Biochemist: What surface does this nanobody cover on its target, an Hpt domain-containing protein from Kordiimonadales?

The target sequence is: MMTDVPTFDPDPFERIKADVGEETARVLMASFRAEVEDALEALFAHHDGGNWALLDVESHALKSTARTFGALALGEAAERVEKEAEAGGVSEEAMAMLRETIIATLEATT

The starting nanobody is: QVQLVESGGGLVQAEGSLRLSCLVSGDISSFNLMGWYRQAPGKQREFVARISSNGKISYADSVRGRFTISKDNSKKTLYLQMGSLQPEDTAVYYCRLISRGDYWGQGTQVTVSS

A model of the two together, with the target as the first chain:
């Protein structure tokens, strides 16, 4: 059975806001956006270089960060890249999904 | 729709310089990567330089110190300043934009004679 993964689950970040307050939550979201932006460059650089070990490490980190903030589609795209990197090569389709979800996530959090 | 148009290629003597331009038209996200790639005859296309929307820059080892990537957001133009050109830099140079889509220009020929 296949199900669509939503771009965001609002619950993780709403819990963060409840715990730390609006001002601190805004700083954390800005930090998350910066991390996601850095990941776009790093992951494409590693893919261009065929550096599958580095792609594995960086996509794993992005997956974890994305899930912490409730960015579910991004987490799924990062997991696909991670799994393909472990298998010795990341497809253009996986990178396209990653690109699309990174941009969508950045636009949704601005 | 997003379009990329390269210009500035041509014939230059070894040790010479060229500046490539890539004009971006259409509506693009403020979050993006832009870069230059090149393909010499009989070879696979290879990465040359990349600049992200947050200003991070990367170069291929073969061009580091000789080439400089930059952009002018007000003119929607990406640049590649190529110095100390050598015959092995001869290739078709392509502009690339990675954003909501993955876009390529049609390329501009750079030929470096000895």
């Amino acid at each position: 059975m296949m199900t669509d993964v939503p771009t965001f689950d609002p619950d993780p970040f709403e819990r963060i806001k409840a715990d730390v307050g609006e001002e601190t939550a805004r700083v954390l979201m800005a930090s998350f956006r910066a991390e996601v932006e850095d990941a776009l460059e790093a992951l494409f650089a590693h893919h261009d270089g065929g550096n599958w070990a580095l792609l594995d490490v960086e996509s794993h980190a992005l997956k974890s960060t994305a899930r912490t903030f409730g960015a579910l589609a991004l987490g799924e795209a990062a997991e696909r890249v991670e799994k393909e990197a472990e298998a010795g090569g990341v497809s253009e389709e996986a990178m396209a999904m990653l690109r699309e979800t990174i941009i969508a996530t950045l636009e949704a959090t601005t | 729709q997003v379009q990329l148009v390269e210009s500035g290629g041509g014939l230059v003597q070894a040790e010479g310089s060229l500046r490539l331009s890539c004009l971006v038209s259409g509506d693009i996200s403020s979050f993006n990567l832009m870069g230059w790639y090149r393909q010499a005859p009989g070879k696979q296309r290879e990465f040359v330089a990349r600049i992200s929307s947050n200003g991070k820059i990367s170069y291929a080892d073969s061009v580091r110190g000789r080439f400089t990537i930059s952009k002018d957001n007000s003119k929607k133009t990406l640049y590649l300043q190529m110095g100390s050109l050598q015959p092995e830099d001869t290739a078709v140079y392509y502009c690339r934009l990675i954003s909501r889509g993955d876009y390529w220009g049609q390329g501009t020929q750079v030929t470096v004679s000895s």

Structural biologist: It covers a largely helical face, where the target's acidic E37, D38, E41, D48 and E107 accompany hydrophobic L40, F44, I103 and L106. All structures and outcomes here are computed estimates, with nothing measured. Numbering is sequential along each chain, without an antibody scheme.

Biochemist: What does the replacement N32D do in the binder's CDR1, where N32 only grazes target L40?

Structural biologist: Predicted affinity is lower. D32 holds no lasting contact, and its negative charge may be unwelcome near this acidic face.

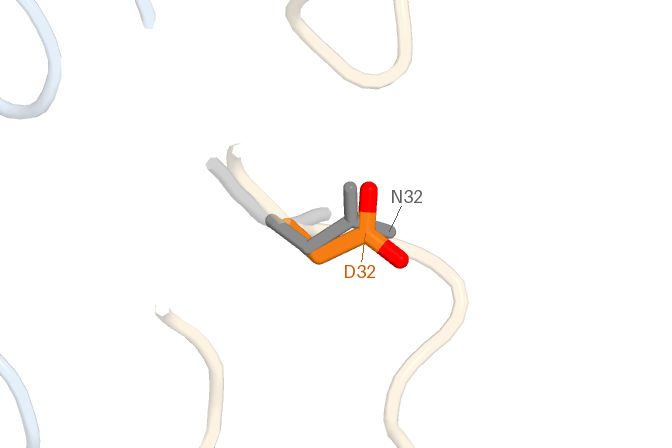
N32D is shown with the old side chain gray and the new one orange; target residues, blue in other close-ups, are too distant to draw. Throughout, dashed lines are the polar contacts of just the one model drawn; the text counts only contacts that most of the models share.

Biochemist: And R50T+N54S+R100Y? In CDR2, R50 touches target A45 and forms salt bridges with E41 and D48, while N54 hydrogen-bonds to target D38. In CDR3, R100 pairs with target E107 and has a backbone hydrogen bond to R99.

Structural biologist: This candidate comes out ahead in the prediction and becomes the best design so far. T50 hydrogen-bonds to target E41, and S54 to target E37. Y100 keeps the backbone bond, lies against target E100, I103, A104 and E107, and hydrogen-bonds to E107. Elsewhere, binder S52 and I98 gain contact with target E37 and L40 respectively, while binder F31 loses target E37 and framework Y37 loses target D48. The tyrosine's broad packing plausibly helps, but no replacement can be credited alone.

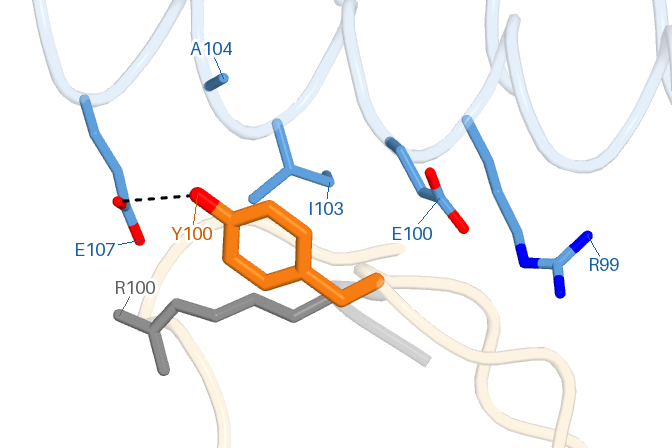
R100Y is shown with target R99, E100, I103, A104 and E107.

Biochemist: With those carried forward, what about S52I+S53N+S58T in CDR2? S52 rests against target E37, S53 hydrogen-bonds to it, and S58 hydrogen-bonds to target E41.

Structural biologist: It is a large predicted loss, and the binder cannot be placed reliably. Larger side chains may crowd a loop whose serines fit close to the helix, though the individual effects are unresolved.

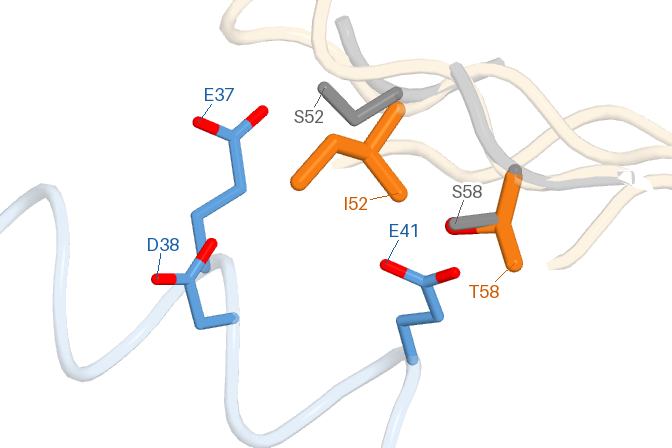
S52I and S58T are overlaid on the earlier pose beside target E37, D38 and E41.

Biochemist: Binder S29 in CDR1 hydrogen-bonds to target E107. How does S29I fare?

Structural biologist: It is far inferior by the score, with no dependable model of the complex. Isoleucine lacks a hydroxyl, so it probably trades a useful hydrogen bond for nonpolar bulk beside a carboxylate.

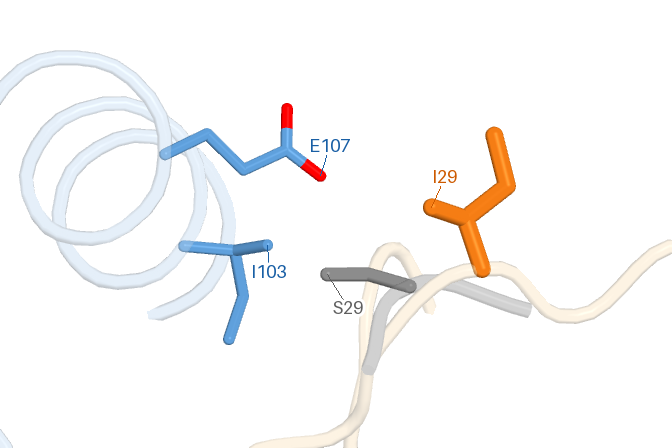
S29I is overlaid on the earlier pose near target I103 and E107.

Biochemist: What about L33E+S52R+S58T? L33 in CDR1 sits against target L40 and E41, while the serines meet target E37 and E41.

Structural biologist: Predicted affinity is much lower, and the binding geometry is uncertain. I suspect glutamate suits neither the target's leucine nor its acid, and arginine may be too large despite its complementary charge.

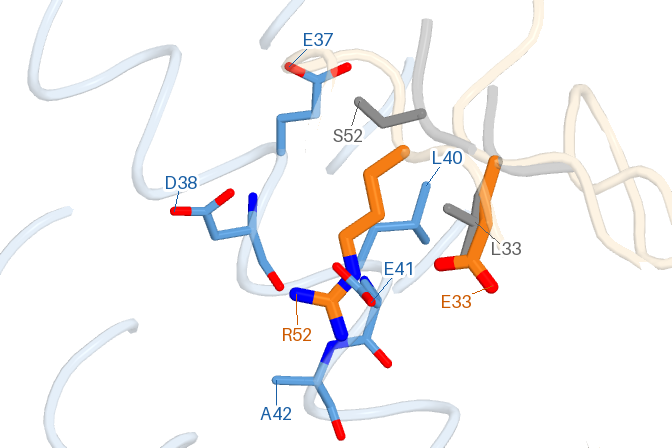
S52R and L33E are placed on the earlier pose with target E37, D38, L40, E41 and A42.

Biochemist: Binder Y100 covers the patch around target I103 and hydrogen-bonds to E107. What happens with Y100W?

Structural biologist: It is expected to reduce affinity. W100 touches the same residues and keeps the backbone bond to target R99, but loses the hydrogen bond to E107. That suggests the tyrosine hydroxyl adds something beyond aromatic packing.

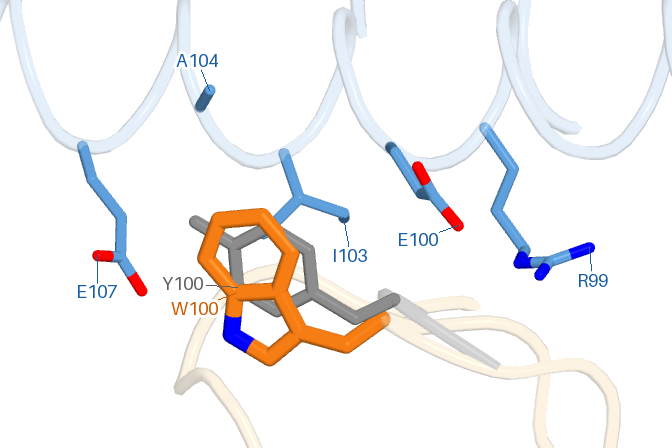
Y100W appears with target R99, E100, I103, A104 and E107.

Biochemist: And K56H in CDR2, where the lysine forms salt bridges with target D38 and E41?

Structural biologist: That candidate comes out far behind in the prediction. H56 only brushes target E41, and binder S52 loses its contact with target E37. Histidine, shorter and mostly neutral, probably lacks the reach and charge these acids favor.

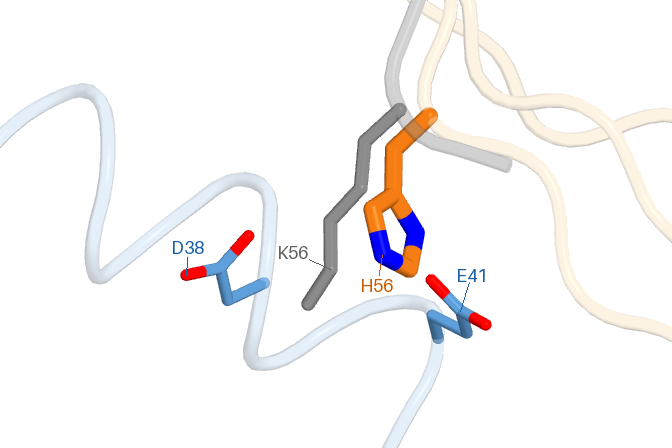
K56H is shown beside target D38 and E41.

Biochemist: How about S29E+L33A+I98L? S29 bonds to target E107, L33 meets target L40 and E41, and I98 in CDR3 nestles against target L40, F44 and R99.

Structural biologist: The predicted loss is large, and no trustworthy arrangement emerges. Glutamate could repel target E107, alanine could leave a gap, and leucine's different branching could disturb packing. Any of these might contribute.

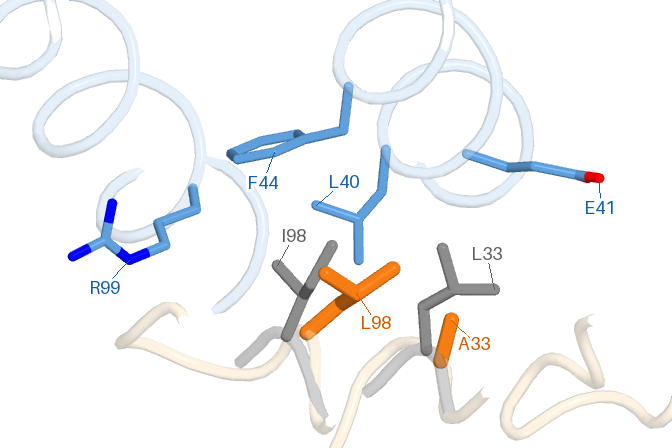
I98L and L33A are overlaid on the earlier pose with target L40, E41, F44 and R99.

Biochemist: Binder S58 still hydrogen-bonds to target E41. What does S58K give?

Structural biologist: A predicted gain, so it joins the best design so far. K58 forms a salt bridge with target E41, while binder T50 gives up its hydrogen bond to that residue. A flexible, positively charged partner apparently serves this acid better than the hydroxyls do.

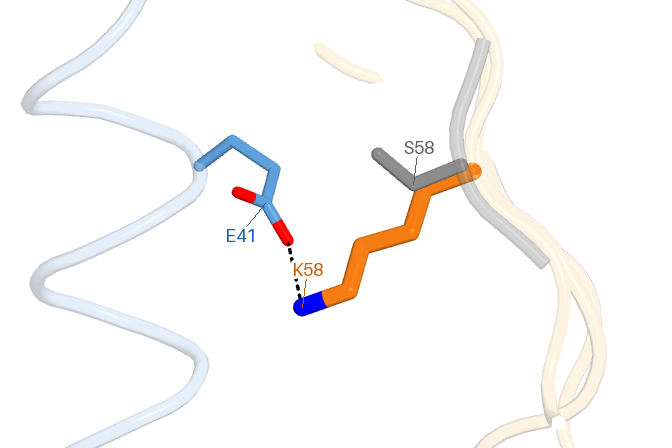
S58K is shown beside target E41.

Biochemist: From there, what about R96K+Y100F+G101T in CDR3? R96 forms a salt bridge with target D48, Y100 covers the patch around target I103 and bonds to E107, and G101 skims target R99.

Structural biologist: This is expected to reduce affinity sharply, and the new contacts cannot be assigned with confidence. Lysine may miss arginine's pairing geometry, phenylalanine lacks the hydroxyl, and threonine may restrict the loop. Their shares cannot be separated.

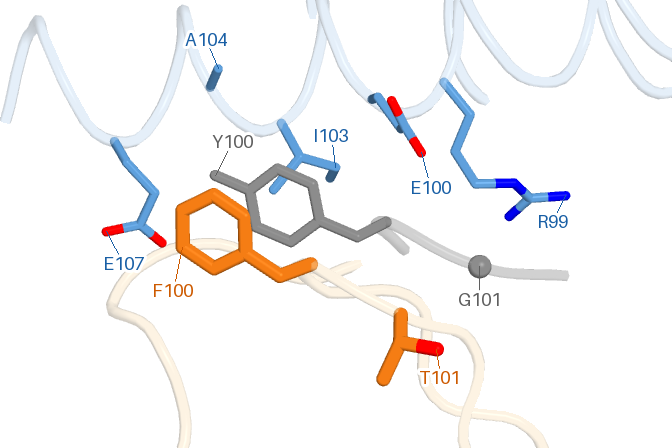
Y100F and G101T appear with target R99, E100, I103, A104 and E107.

Biochemist: Binder S99 in CDR3 makes only glancing contact with target R99 and I103. How does S99N compare?

Structural biologist: It is inferior by the score. N99 touches the same residues just as lightly. Binder K58 gains packing against target E41, but binder S29 loses its hydrogen bond to target E107. The local contacts don't explain the result, so the cost may be indirect.

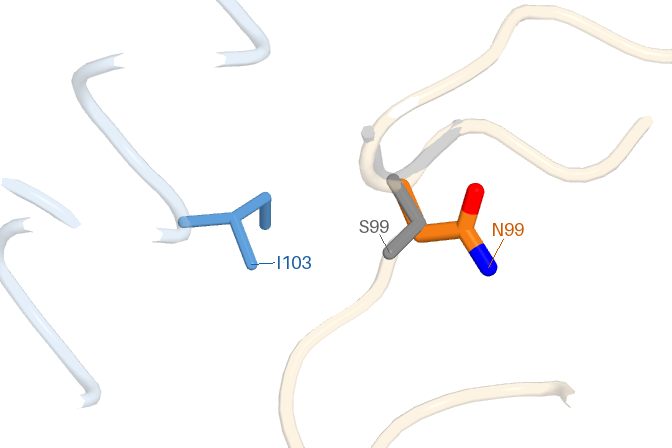
S99N is shown near target I103.

Biochemist: What of F31W+S54K+Y100N? F31 in CDR1 lies against target I103, L106 and E107, S54 hydrogen-bonds to target E37, and Y100 spans target E100, I103, A104 and E107.

Structural biologist: Predicted affinity falls steeply, without a reliable placement for the binder. Asparagine gives up the aromatic surface, while tryptophan and lysine may overfill their sites, but those are only possible causes.

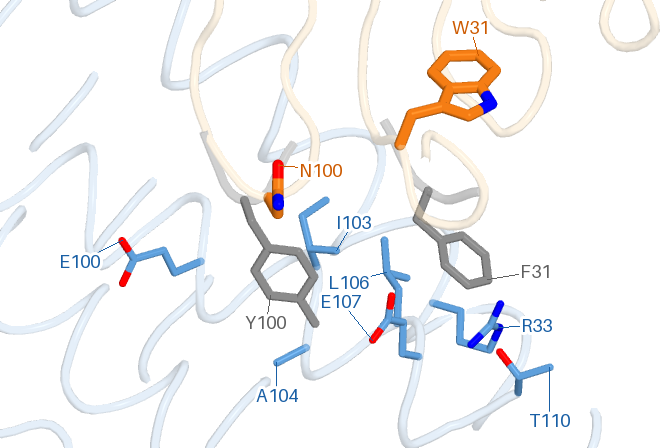
Y100N and F31W are placed on the earlier pose with target residues including E100, I103, L106 and E107.

Biochemist: And D102V, where the CDR3 aspartate leans against target R99?

Structural biologist: It comes out far behind in the prediction, with the complex poorly defined. No salt bridge is modelled for D102, yet its charge may suit the nearby arginine, or it may support the loop's shape.

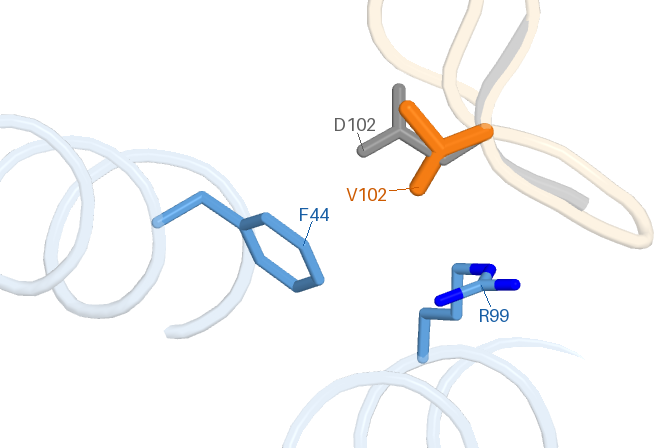
D102V is overlaid on the earlier pose near target F44 and R99.

Biochemist: What does L33N do alone, given the leucine's contact with target L40 and E41?

Structural biologist: It brings a large predicted loss and leaves no credible binding arrangement. Asparagine is similar in size but polar, which suggests that this binder position needs hydrophobic packing.

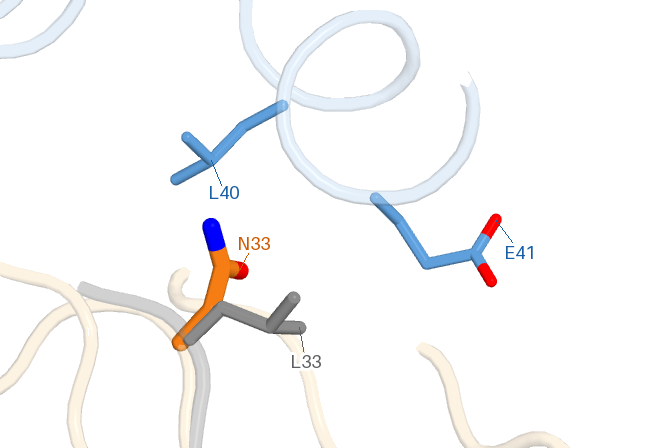
L33N is placed on the earlier pose beside target L40 and E41.

Biochemist: How does F31K+L33V+K58R fare? F31 contacts target I103, L106 and E107, L33 contacts target L40 and E41, and K58 pairs with that same E41.

Structural biologist: It is far inferior by the score. K31 still touches target I103 and L106 but brings positive charge close to target R33. V33 reaches only target L40, while R58 keeps the salt bridge and rests against target E41. Repulsion and thinner packing seem likelier causes than the arginine, though none is isolated.

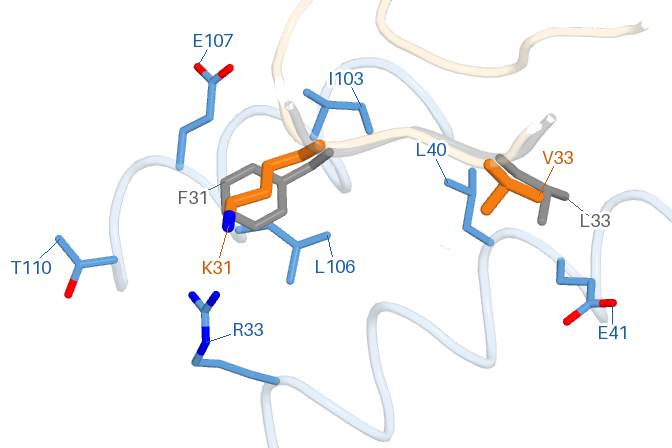
F31K and L33V appear with target residues including R33, L40, E41, I103 and L106.

Biochemist: What about R96Q, at the binder arginine that pairs with target D48?

Structural biologist: Predicted affinity is much lower, and the binder's position becomes uncertain. Neutral glutamine cannot form the salt bridge, suggesting that this pairing anchors CDR3.

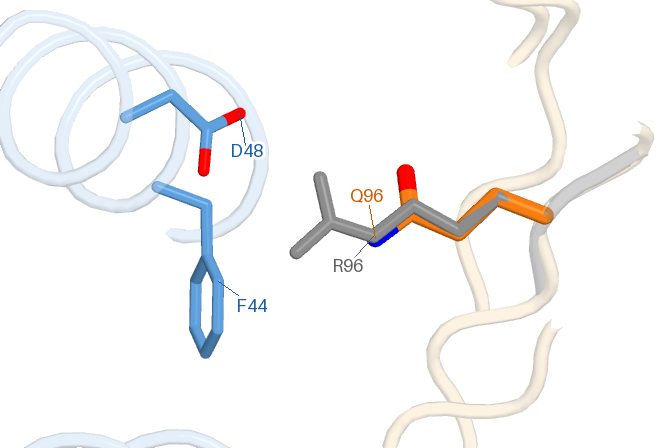
R96Q is overlaid on the earlier pose with target F44 and D48.

Biochemist: Which design is best overall?

Structural biologist: The one carrying R50T+N54S+S58K+R100Y, which is far superior to the start by the score and has a confidently predicted interface.

Its sequence is: QVQLVESGGGLVQAEGSLRLSCLVSGDISSFNLMGWYRQAPGKQREFVATISSSGKIKYADSVRGRFTISKDNSKKTLYLQMGSLQPEDTAVYYCRLISYGDYWGQGTQVTVSS

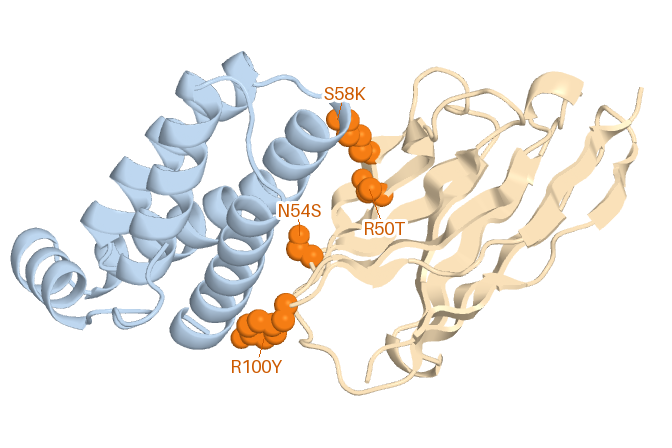
The final complex shows the target in pale blue and the binder in pale orange, with side chains that differ from the start as orange spheres.

Biochemist: So what does this target want from a binder?

Structural biologist: The predictions favor a hydrophobic center with well-placed polar partners around it. Binder F31, L33 and I98 supply nonpolar side chains for target I103, L106, L40 and F44. Binder position 100 does best with tyrosine among the residues tried, offering a ring for packing and a hydroxyl for target E107. Positive side chains at binder K56, K58 and R96 meet target D38, E41 and D48 respectively. Small hydroxyl residues appear to suit binder position 29, beside target E107, and positions 52 to 54, around target E37, although that CDR2 stretch changes only in combined replacements.

Placement seems to matter more than total charge, since the best design gives up the arginines at 50 and 100 and keeps D102 beside target R99. The predictions argue against removing the charge at binder 56, 96 or 102, making 33 polar, or putting hydrophobic bulk at 29. More tentatively, they disfavor enlarging the serines at 52 to 54 or bringing a positive charge near target R33.